# Elongation Factor Tu and a Ninety-Residue Binder: A Study in Molecular Recognition

The target is elongation factor Tu from Microbacterium.

Target sequence: MGLFRRAERVAQPHPAAAGPFRFEVDDVFVITFRGPVFTGRVASGSIAQGAAVVLEREGGNLSGVVKEINVRRRKRDMTTAGDEAGLMIDGIGVDDLPLRPTGDGHVIDSAALRGAVIRAV

Starting binder: HLKIKGVEVEMEDATVRIVLKEETDEYYEFAVYIIAENGRVFEVKIRVYENGIVTIEFIGIPEEDEDDVADFAFDVEVFLYMRLKEELAQ

The two are predicted to dock like this:
């Protein structure tokens, strides 16, 4: 048994949980050696780790698979409408996202991702 | 005034003590003590950069514990980023 248990999914009734999955992106940051984390709110539906998703944003769509879900300060196996969450998506890395110059380097242009949505496939 | 600079946060299977150690124009650096349910304490150093990059350094973590601490530390990195951005926006 590991030092920290992974939190089990808890079925929670929520009025919008029956609809299609929609996650509205508020911000994106990068954890070194892990990749970008999309933060925002689940507007409707539910999604589980391992599900196929599409990031819809200006410049086109990017496909991936939900790798990690963070809700209420812990890694979870799913998220549902009403949650504020952080998502990591296999298949969408820093190189796939808009960049802006800063000093002598580049950073993800989170302003270009405002209004972006992550949906189930 | 940053409330996150000296707090304890209960996460479901550990308590996390967070102490702001350094603030510069480029980053905030935190000493983070993860107190596991078995009483063991793990120390990590987390920097949150103004450009949206988060880094972590494991301080004296035994090899057999690295995967478990890394998995848990992901949640701490997400928490610190989101909480710090919320506090700075006030």
């Amino acid at each position: 048994m590991g030092l920290f248990r992974r939190a089990e999914r808890v079925a929670q009734p929520h009025p919008a949980a029956a609809g299609p999955f929609r996650f509205e992106v508020d911000d994106v940051f990068v954890i070194t050696f892990r990749g970008p984390v999309f933060t925002g709110r689940v507007a409707s539906g539910s999604i589980a780790q391992g599900a196929a998703v599409v990031l819809e944003r200006e410049g086109g769509n990017l496909s991936g698979v939900v790798k990690e879900i963070n809700v209420r300060r812990r890694k979870r196996d799913m998220t549902t409408a009403g949650d504020e969450a952080g998502l990591m998506i296999d298949g969408i890395g820093v190189d796939d996202l808009p960049l802006r110059p800063t000093g002598d380097g580049h950073v993800i242009d989170s302003a270009a991702l405002r209004g972006a949505v992550i949906r189930a496939v | 005034h940053l409330k996150i600079k000296g707090v304890e946060v209960e996460m479901e299977d550990a308590t996390v003590r967070i102490v702001l150690k350094e603030e510069t124009d480029e980053y905030y650096e935190f000493a983070v003590y993860i107190i596991a349910e078995n009483g063991r304490v793990f120390e990590v150093k987390i920097r949150v950069y103004e450009n949206g990059i988060v880094t972590i350094e494991f301080i004296g973590i035994p090899e057999e514990d690295e995967d478990d601490v890394a998995d848990f530390a992901f949640d701490v990195e997400v928490f610190l980023y989101m909480r710090l951005k919320e506090e700075l926006a006030q």

Structures and binding effects alike are computed here, not measured, and may be mistaken.

## Strand 5 and the facing helix

The first variant combines V54T + D71S + F74E. In the starting binder, Val54 on strand 5 lies against the target's Phe29 and Ile31, and its backbone pairs with Val30 and Thr32. On the helix, Asp71 hydrogen-bonds the target's Lys75 through its backbone, while Phe74 covers the target's Ile31, Arg34, Glu68 and Met88. The modelled interface deteriorates badly, and the starting binder remains the running best. The model finds no reliable placement, so the new contacts cannot be read. One plausible cost is Glu74, which puts a charge where a nonpolar ring had met Ile31, Met88 and the acidic Glu68, but the three changes are not separated.

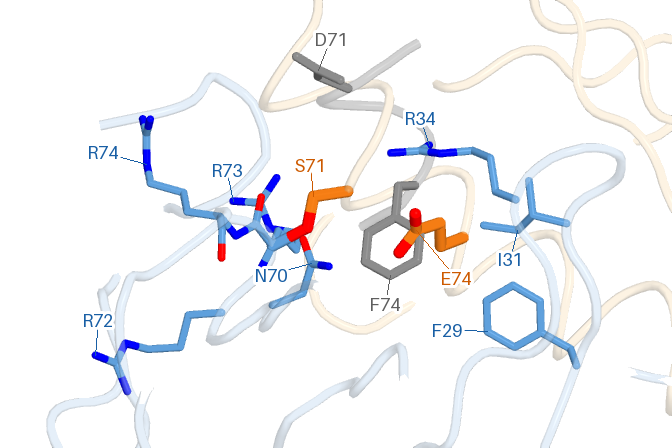
F74E and D71S, with the old side chains in gray, the new ones in orange and target residues including Phe29, Ile31, Arg34 and Arg73 in blue. These views use one predicted model apiece and draw its polar contacts as dashes; the text follows the consensus of the predictions, so the two can differ.

The next variant, D13A + D71E + D75S, alters three acids. Asp13, in the first loop, touches the target's Phe4 and Arg5, bonds to the backbone of Arg5 and forms a salt bridge with Arg74. Asp71 offers its backbone bond to Lys75. Asp75 reaches the target's Asn70 and the basic run Arg73, Arg74 and Lys75. The variant ranks about level with the running best, which stays unchanged. Ala13 keeps only Phe4, and Ser75 only its hydrogen bond to Asn70, but Glu71 now forms a salt bridge with the target's Lys75. That new pairing of opposite charges may offset some of what is lost.

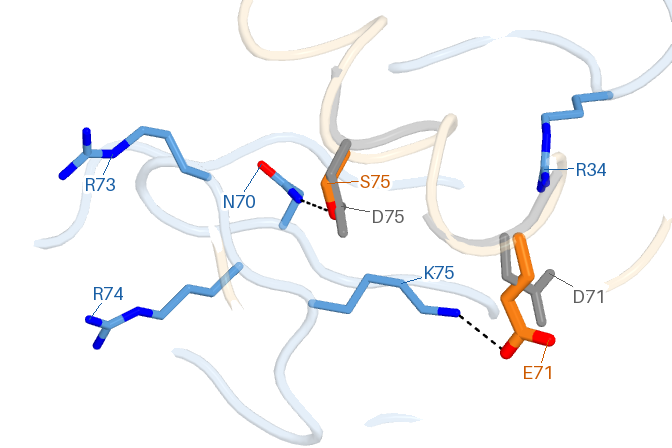
D75S and D71E beside the target's Asn70, Arg73, Arg74 and Lys75.

V54T returns in V54T + D68N + V69I. Val54 has the contacts already described. Asp68, on the helix, touches the target's Gly2, Leu3 and Phe4 and bonds to the backbone of Leu3; Val69 only grazes Phe4. The variant is far less likely to bind, by the model, and is set aside. Again no trustworthy pose emerges. Threonine is close to valine in size but adds a polar hydroxyl beside the target's Phe29 and Ile31, a possible cost in both variants that carry it, though neither isolates it.

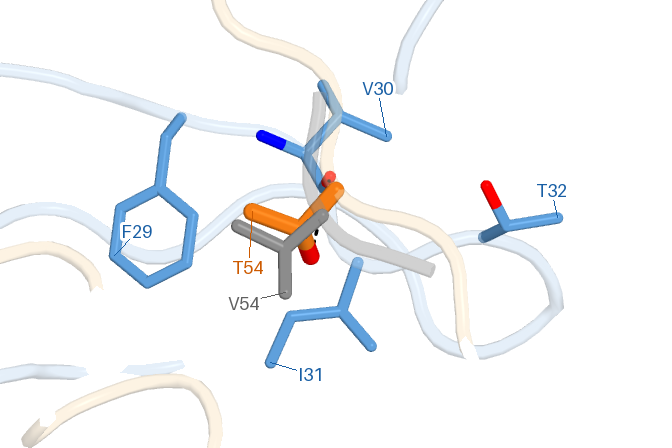
V54T beside the target's Phe29, Val30, Ile31 and Thr32.

In N51F + D71E + D75Y, the loop residue Asn51 starts out against the target's Val107, while Asp71 and Asp75 face the basic run around Lys75. The modelled interaction gets weaker, and the running best stands. Phe51 still meets Val107, Glu71 now pairs with the target's Arg6, and Tyr75 bonds to the target's Glu68 while touching Asn70 and Lys75. Losing the charge at position 75 is a poor explanation by itself, since D75S held level in company; the bulk of tyrosine may fit less well.

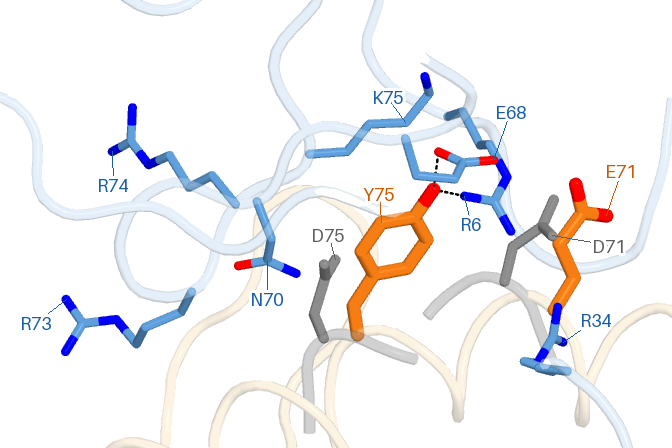
D75Y and D71E among the target's Arg6, Glu68, Asn70, Arg74 and Lys75.

The variant I34L + A36V + F74Y touches both the sheet and the helix. Ile34 and Ala36, on strand 3, rest against the target's Phe4, and Phe74 covers Ile31, Arg34, Glu68 and Met88. The variant ranks lower and is not carried forward. Tyr74 keeps its predecessor's neighbors and adds the target's Val37 and Lys75, but Leu34 and Val36 lose steady contact with the target. Thinner nonpolar cover over Phe4 is a plausible cost, shared between the two strand changes.

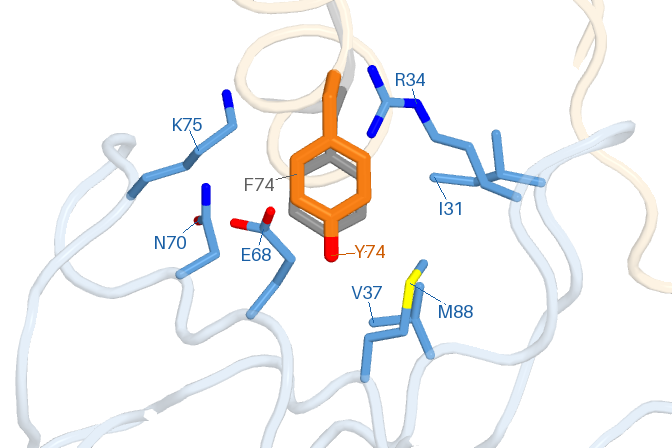
F74Y beside the target's Ile31, Arg34, Val37, Glu68 and Met88.

## The helix ends and the first loop

T15I + D68E + E86R changes one residue that meets the target and two that do not. Asp68 sits against the target's Gly2, Leu3 and Phe4; Thr15, on strand 2, and Glu86, late in the helix, have no steady contact. The modelled interface improves, and this variant becomes the running best. Arg86 gains a salt bridge with the target's Glu84, a sensible match of opposite charges. Yet Glu68 shows no steady contact here, and Glu12, Asp13 and Asp75 each lose a salt bridge to a target arginine, so the contacts only partly explain the result.

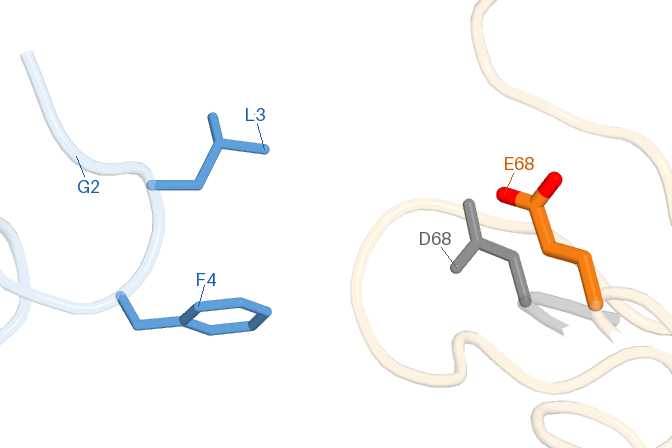
D68E beside the target's Gly2, Leu3 and Phe4.

From this new base comes E12K + E77D + Y81E. Glu12, in the first loop, lies on the target's Arg74. Glu77 touches the target's Ile31, and Tyr81 bonds to Asp27 while resting on Phe29. The change is predicted to diminish binding severely, and the running best is kept. No dependable pose is available. Lys12 brings positive charge to an arginine-rich patch, and Glu81 brings negative charge to the target's Asp27; either repulsion could contribute, but the variant cannot apportion blame.

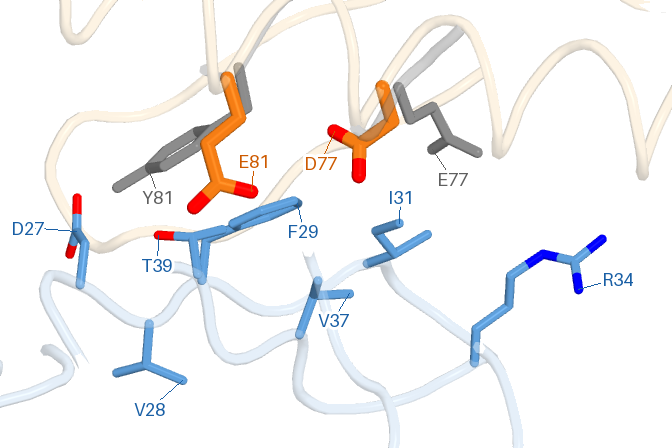
Y81E and E77D, with the variant laid onto the earlier design's pose, near the target's Asp27, Phe29 and Ile31.

E10P is a single change at the end of strand 1, where Glu10 barely reaches the target's Arg73. It is predicted to boost binding, and the variant becomes the running best. Pro10 makes a backbone hydrogen bond to Arg73. Nearby, Met11 meets the target's Arg74, while Glu12 and Asp13 recover salt bridges with Arg76 and Arg74. The credit belongs to this change, since it stands alone. The benefit may come through its acidic neighbors, which suit the basic patch, more than through the proline side chain.

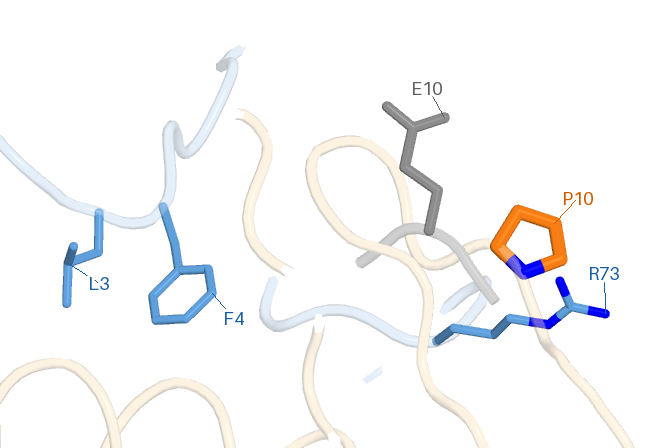
E10P beside the target's Leu3, Phe4 and Arg73.

## The nonpolar core: helix position 78 and Phe42

V78I is another single change. Val78, on the helix, lies against the target's Phe29 and Asn70. The model sees practically no difference, and the running best is retained. Ile78 touches the same target residues, while Phe74 loses its contact with Lys75. Both side chains are nonpolar and differ little in size, which fits so small an effect.

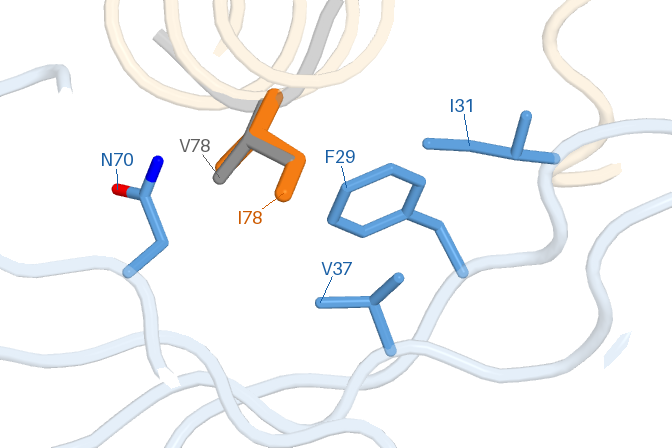
V78I beside the target's Phe29, Ile31, Val37 and Asn70.

F42I, also alone, replaces a strand 4 ring that rests on the target's Leu3 and Phe4. The modelled interaction becomes far weaker, and the change is dropped. Ile42 has no steady target contact, the whole pose shifts, and contacts from Val9, Met11 and Asp13 to the target's arginines disappear. Isoleucine is smaller and lacks the aromatic ring, so it probably cannot replace phenylalanine's cover over Leu3 and Phe4.

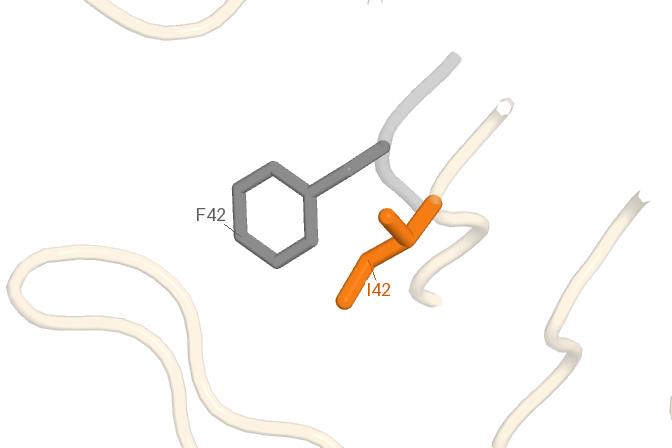
F42I, with the old binder laid onto the new pose and no target residue close enough to be drawn.

I53T + F74V + V78I brings back the change at position 78 with two others. Ile53, on strand 5, lies on the target's Val30. Phe74 now covers Ile31, Arg34, Lys75 and Met88, and Val78 meets Phe29 and Asn70. The variant ranks higher and becomes the running best. Thr53 only grazes Val30 and Thr32, and Val74 keeps just Arg34, but Ile78 adds the target's Val37. That extra nonpolar contact may help, although V78I alone made no real difference; the contacts do not show which change, or which pairing, matters.

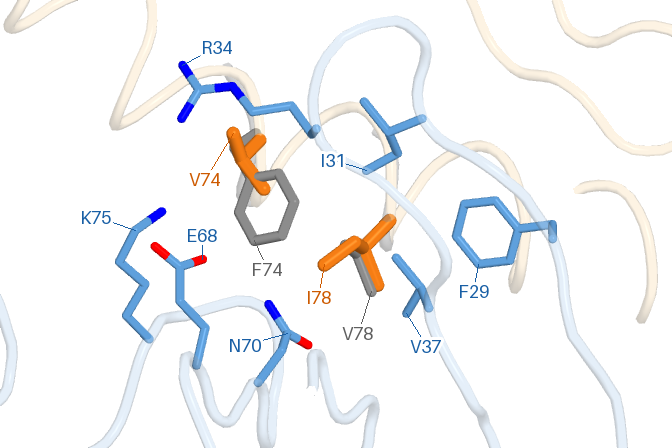
F74V and V78I among the target's Phe29, Ile31, Arg34, Val37 and Asn70.

I78S tests that helix position by itself. Ile78 rests on the target's Phe29, Val37 and Asn70. The variant is much less likely to bind, by the model, and the running best stays. No pose is predicted with confidence. Serine is small and polar, so it probably gives up the nonpolar cover that valine and isoleucine both provide over Phe29.

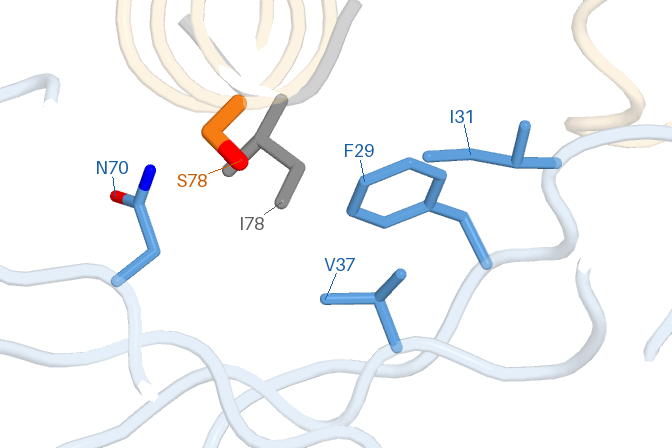
I78S, with the variant laid onto the earlier design's pose, near the target's Phe29, Ile31, Val37 and Asn70.

Position 78 changes again in A36G + N51I + I78L. Ala36 touches the target's Phe4, Asn51 meets Val107 and pairs backbone to backbone with Ile108, and Ile78 sits as before. The modelled interface deteriorates sharply, and nothing is carried forward. The new contacts cannot be trusted. Leucine is as nonpolar as isoleucine and similar in size, so polarity does not explain the fall, and the cause stays open among the three changes.

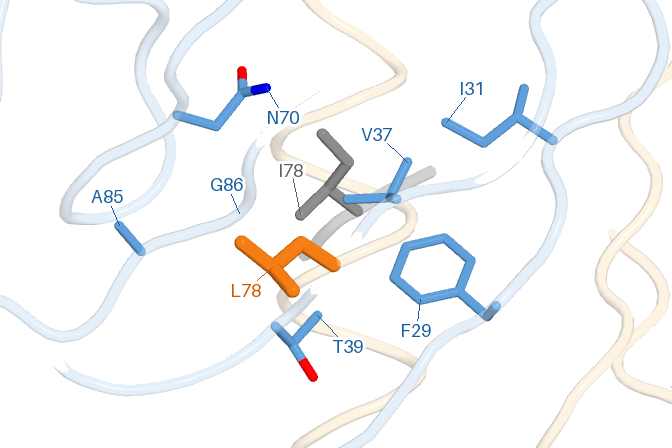
I78L near the target's Phe29, Ile31, Val37 and Asn70.

## The basic loop and the strand beside Phe4

E12I + A14L + D65E reshapes the first loop and the start of the helix. Glu12 touches the target's Arg74 and forms a salt bridge with Arg76, Ala14 rests on Phe4, and Asp65 lies on Leu3. The variant ranks far lower, leaving the running best in place. Ile12 only brushes Arg74, and neither Leu14 nor Glu65 holds a steady contact. Asp13 also loses its hold on the target's Phe4 and Arg5. Leucine may be too bulky where alanine fitted against Phe4, though the changes arrive together.

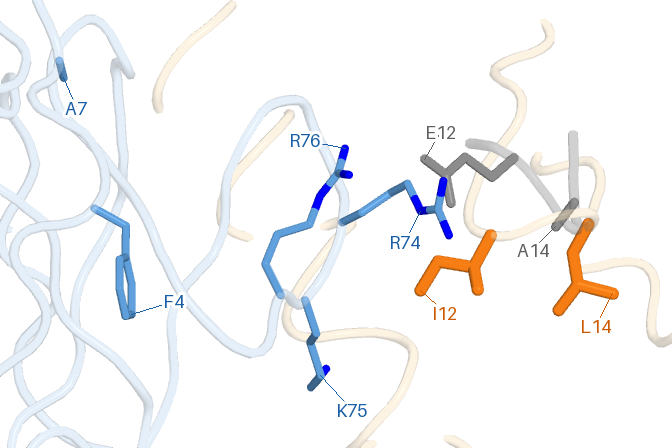
E12I and A14L near the target's Phe4, Arg74, Lys75 and Arg76.

M11I + E12G + A36N changes the same loop along with strand 3. Met11 covers the target's Arg73 and Arg74, Glu12 engages Arg74 and Arg76, and Ala36 touches Phe4. The prediction is essentially unchanged, and the running best stays. Ile11 keeps Arg73, Gly12 makes backbone hydrogen bonds to Arg73 and Arg74, and Asn36 bonds to the backbone of the target's Leu3 while still touching Phe4. These polar contacts may compensate for the lost charge pairing and for Asp13's weaker grip on Phe4 and Arg5.

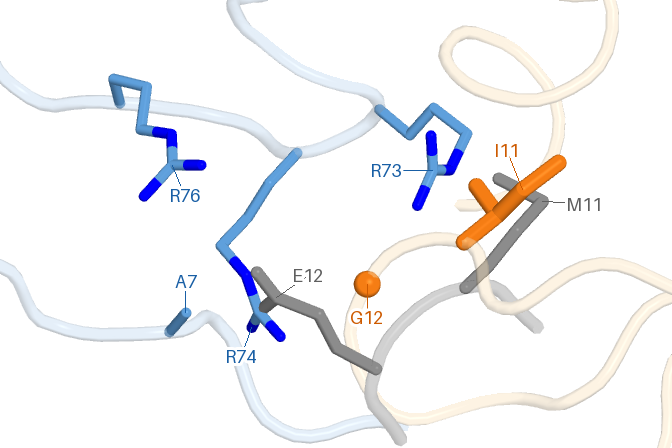
E12G and M11I beside the target's Arg73, Arg74 and Arg76.

M11I + E12G + A36D differs only at position 36, where Ala36 again starts out against the target's Phe4. This variant also ranks about even, and the running best is kept. The loop behaves as before, but Asp36 has no steady target contact, and the binder's Asp75 now sits near the target's Glu68, a like charge. Contact between position 36 and Phe4 therefore seems dispensable in this setting.

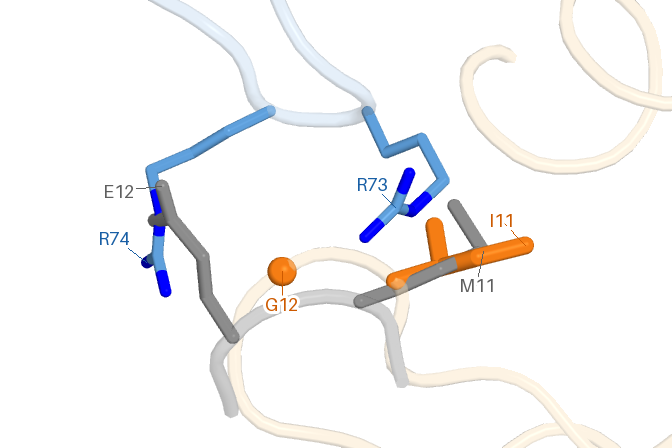
E12G and M11I, with the old binder laid onto the new pose, near the target's Arg73 and Arg74.

## The rim: Leu3, Asp27 and Val30

I34L + N51D + E68D spans strand 3, a loop and the helix. Ile34 rests on the target's Phe4, and Asn51 meets Val107 and pairs with Ile108. The binder's Glu68 now touches Gly2 and Leu3 and bonds to the backbone of Leu3. Binding is predicted to be greatly diminished, and the running best survives. Leu34 keeps Phe4 and Asp51 keeps Val107, but Asp68 retains only Leu3, and Met11 and Glu12 lose contacts with the target's arginines. The shorter acid at position 68 may reach less well, though it is not isolated.

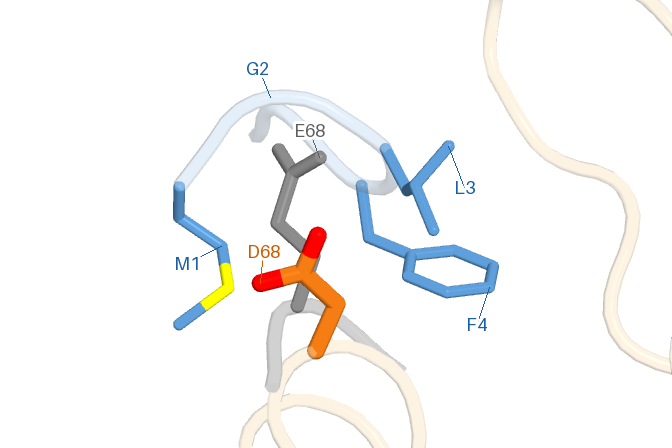
E68D beside the target's Met1, Gly2, Leu3 and Phe4.

F79Y + Y81L + M82K alters one stretch of helix. Phe79 lies on the target's Arg73, Tyr81 bonds to Asp27 and covers Phe29, and Met82 touches Thr39 and Glu84. The modelled interface is far worse, and the running best remains. The pose shifts: Tyr79 only grazes Glu84, Leu81 has no steady contact, and Lys82 forms salt bridges with the target's Asp26 and Glu84. New contacts to Thr102, Gly103 and Asp104 do not rescue the ranking. Leucine cannot replace tyrosine's polar bond to Asp27, a likely part of the loss.

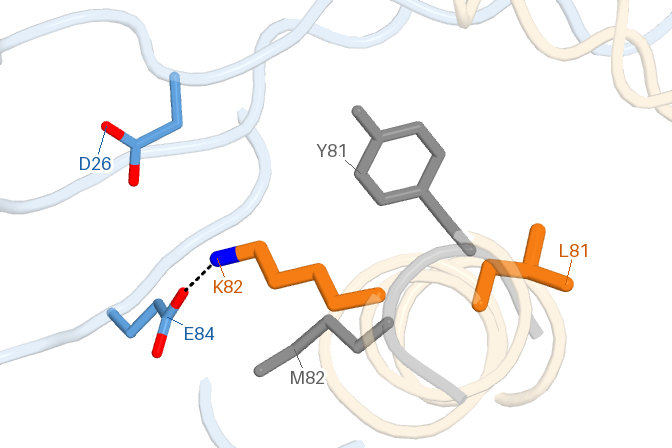
M82K and Y81L, with the old binder laid onto the new pose, near the target's Asp26 and Glu84.

P10E + T53I + E77Q restores two earlier residues and adds a new one. Pro10 bonds to the target's Arg73 through its backbone, Thr53 grazes Val30 and Thr32, and Glu77 touches Ile31. The model rates the variant about equal, so the running best does not change. Glu10 keeps the backbone bond, Ile53 lies on Val30, and Gln77 stays on Ile31, while Met11, Glu12 and Asp13 each lose a contact. Glutamine resembles glutamate in size, which may be why its contact survives.

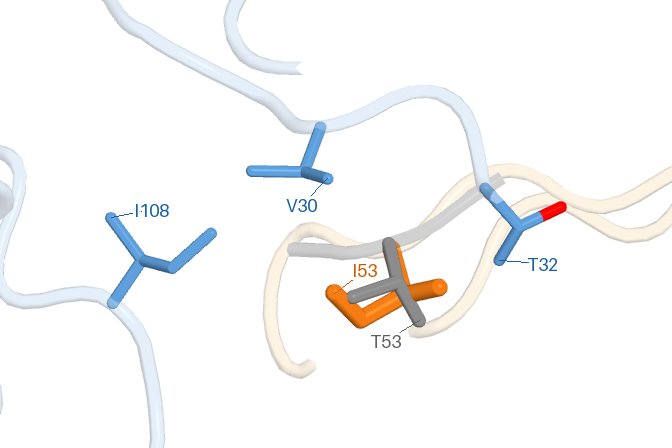
T53I beside the target's Val30, Thr32 and Ile108.

## The complete interface

The overall best is the variant that introduced I53T + F74V + V78I, which also carries T15I, D68E, E86R and E10P. It ranks far above the starting binder, and its modelled interface is confident.

Final binder: HLKIKGVEVPMEDAIVRIVLKEETDEYYEFAVYIIAENGRVFEVKIRVYENGTVTIEFIGIPEEDEDEVADFAVDVEIFLYMRLKRELAQ

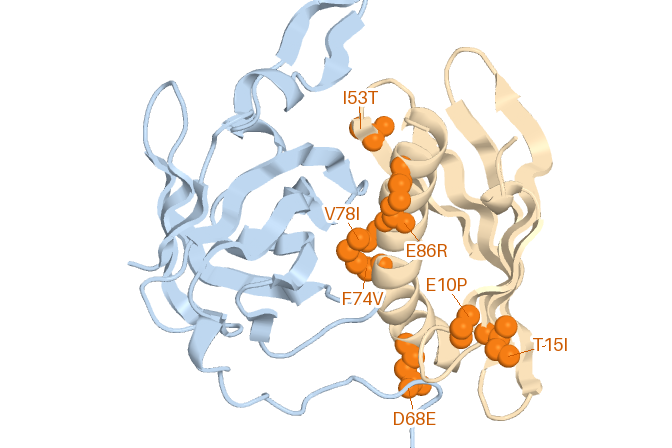
The whole final complex, with the target in pale blue, the binder in pale orange and the side chains that differ from the start as orange spheres.

## What this target wants from a binder

The predictions favor a nonpolar center. Phe42 covers the target's Leu3 and Phe4, and isoleucine fails there on its own. Position 78 favors valine or isoleucine against Phe29; serine fails alone, while leucine is doubtful because it was tried only in company. Position 74 accepts valine in the best design, so a large ring is not required, and glutamate there looks risky.

Around the target's Arg73 to Arg76, acidic residues at positions 12, 13 and 75 suit the charge, but no single one appears indispensable: glycine at 12, and alanine at 13 with serine at 75, held level in combination. Lysine at 12 is best avoided. Proline at 10 helped alone, yet a later return to glutamate, alongside other changes, cost little.

At position 68, glutamate is favored over aspartate or asparagine, though never in isolation. Tyr81, which pairs with the target's Asp27 and covers Phe29, is worth keeping, as are Val54 and Asn51; every replacement tried at these positions sat in a losing combination. Position 36 is more forgiving, tolerating asparagine or aspartate in company.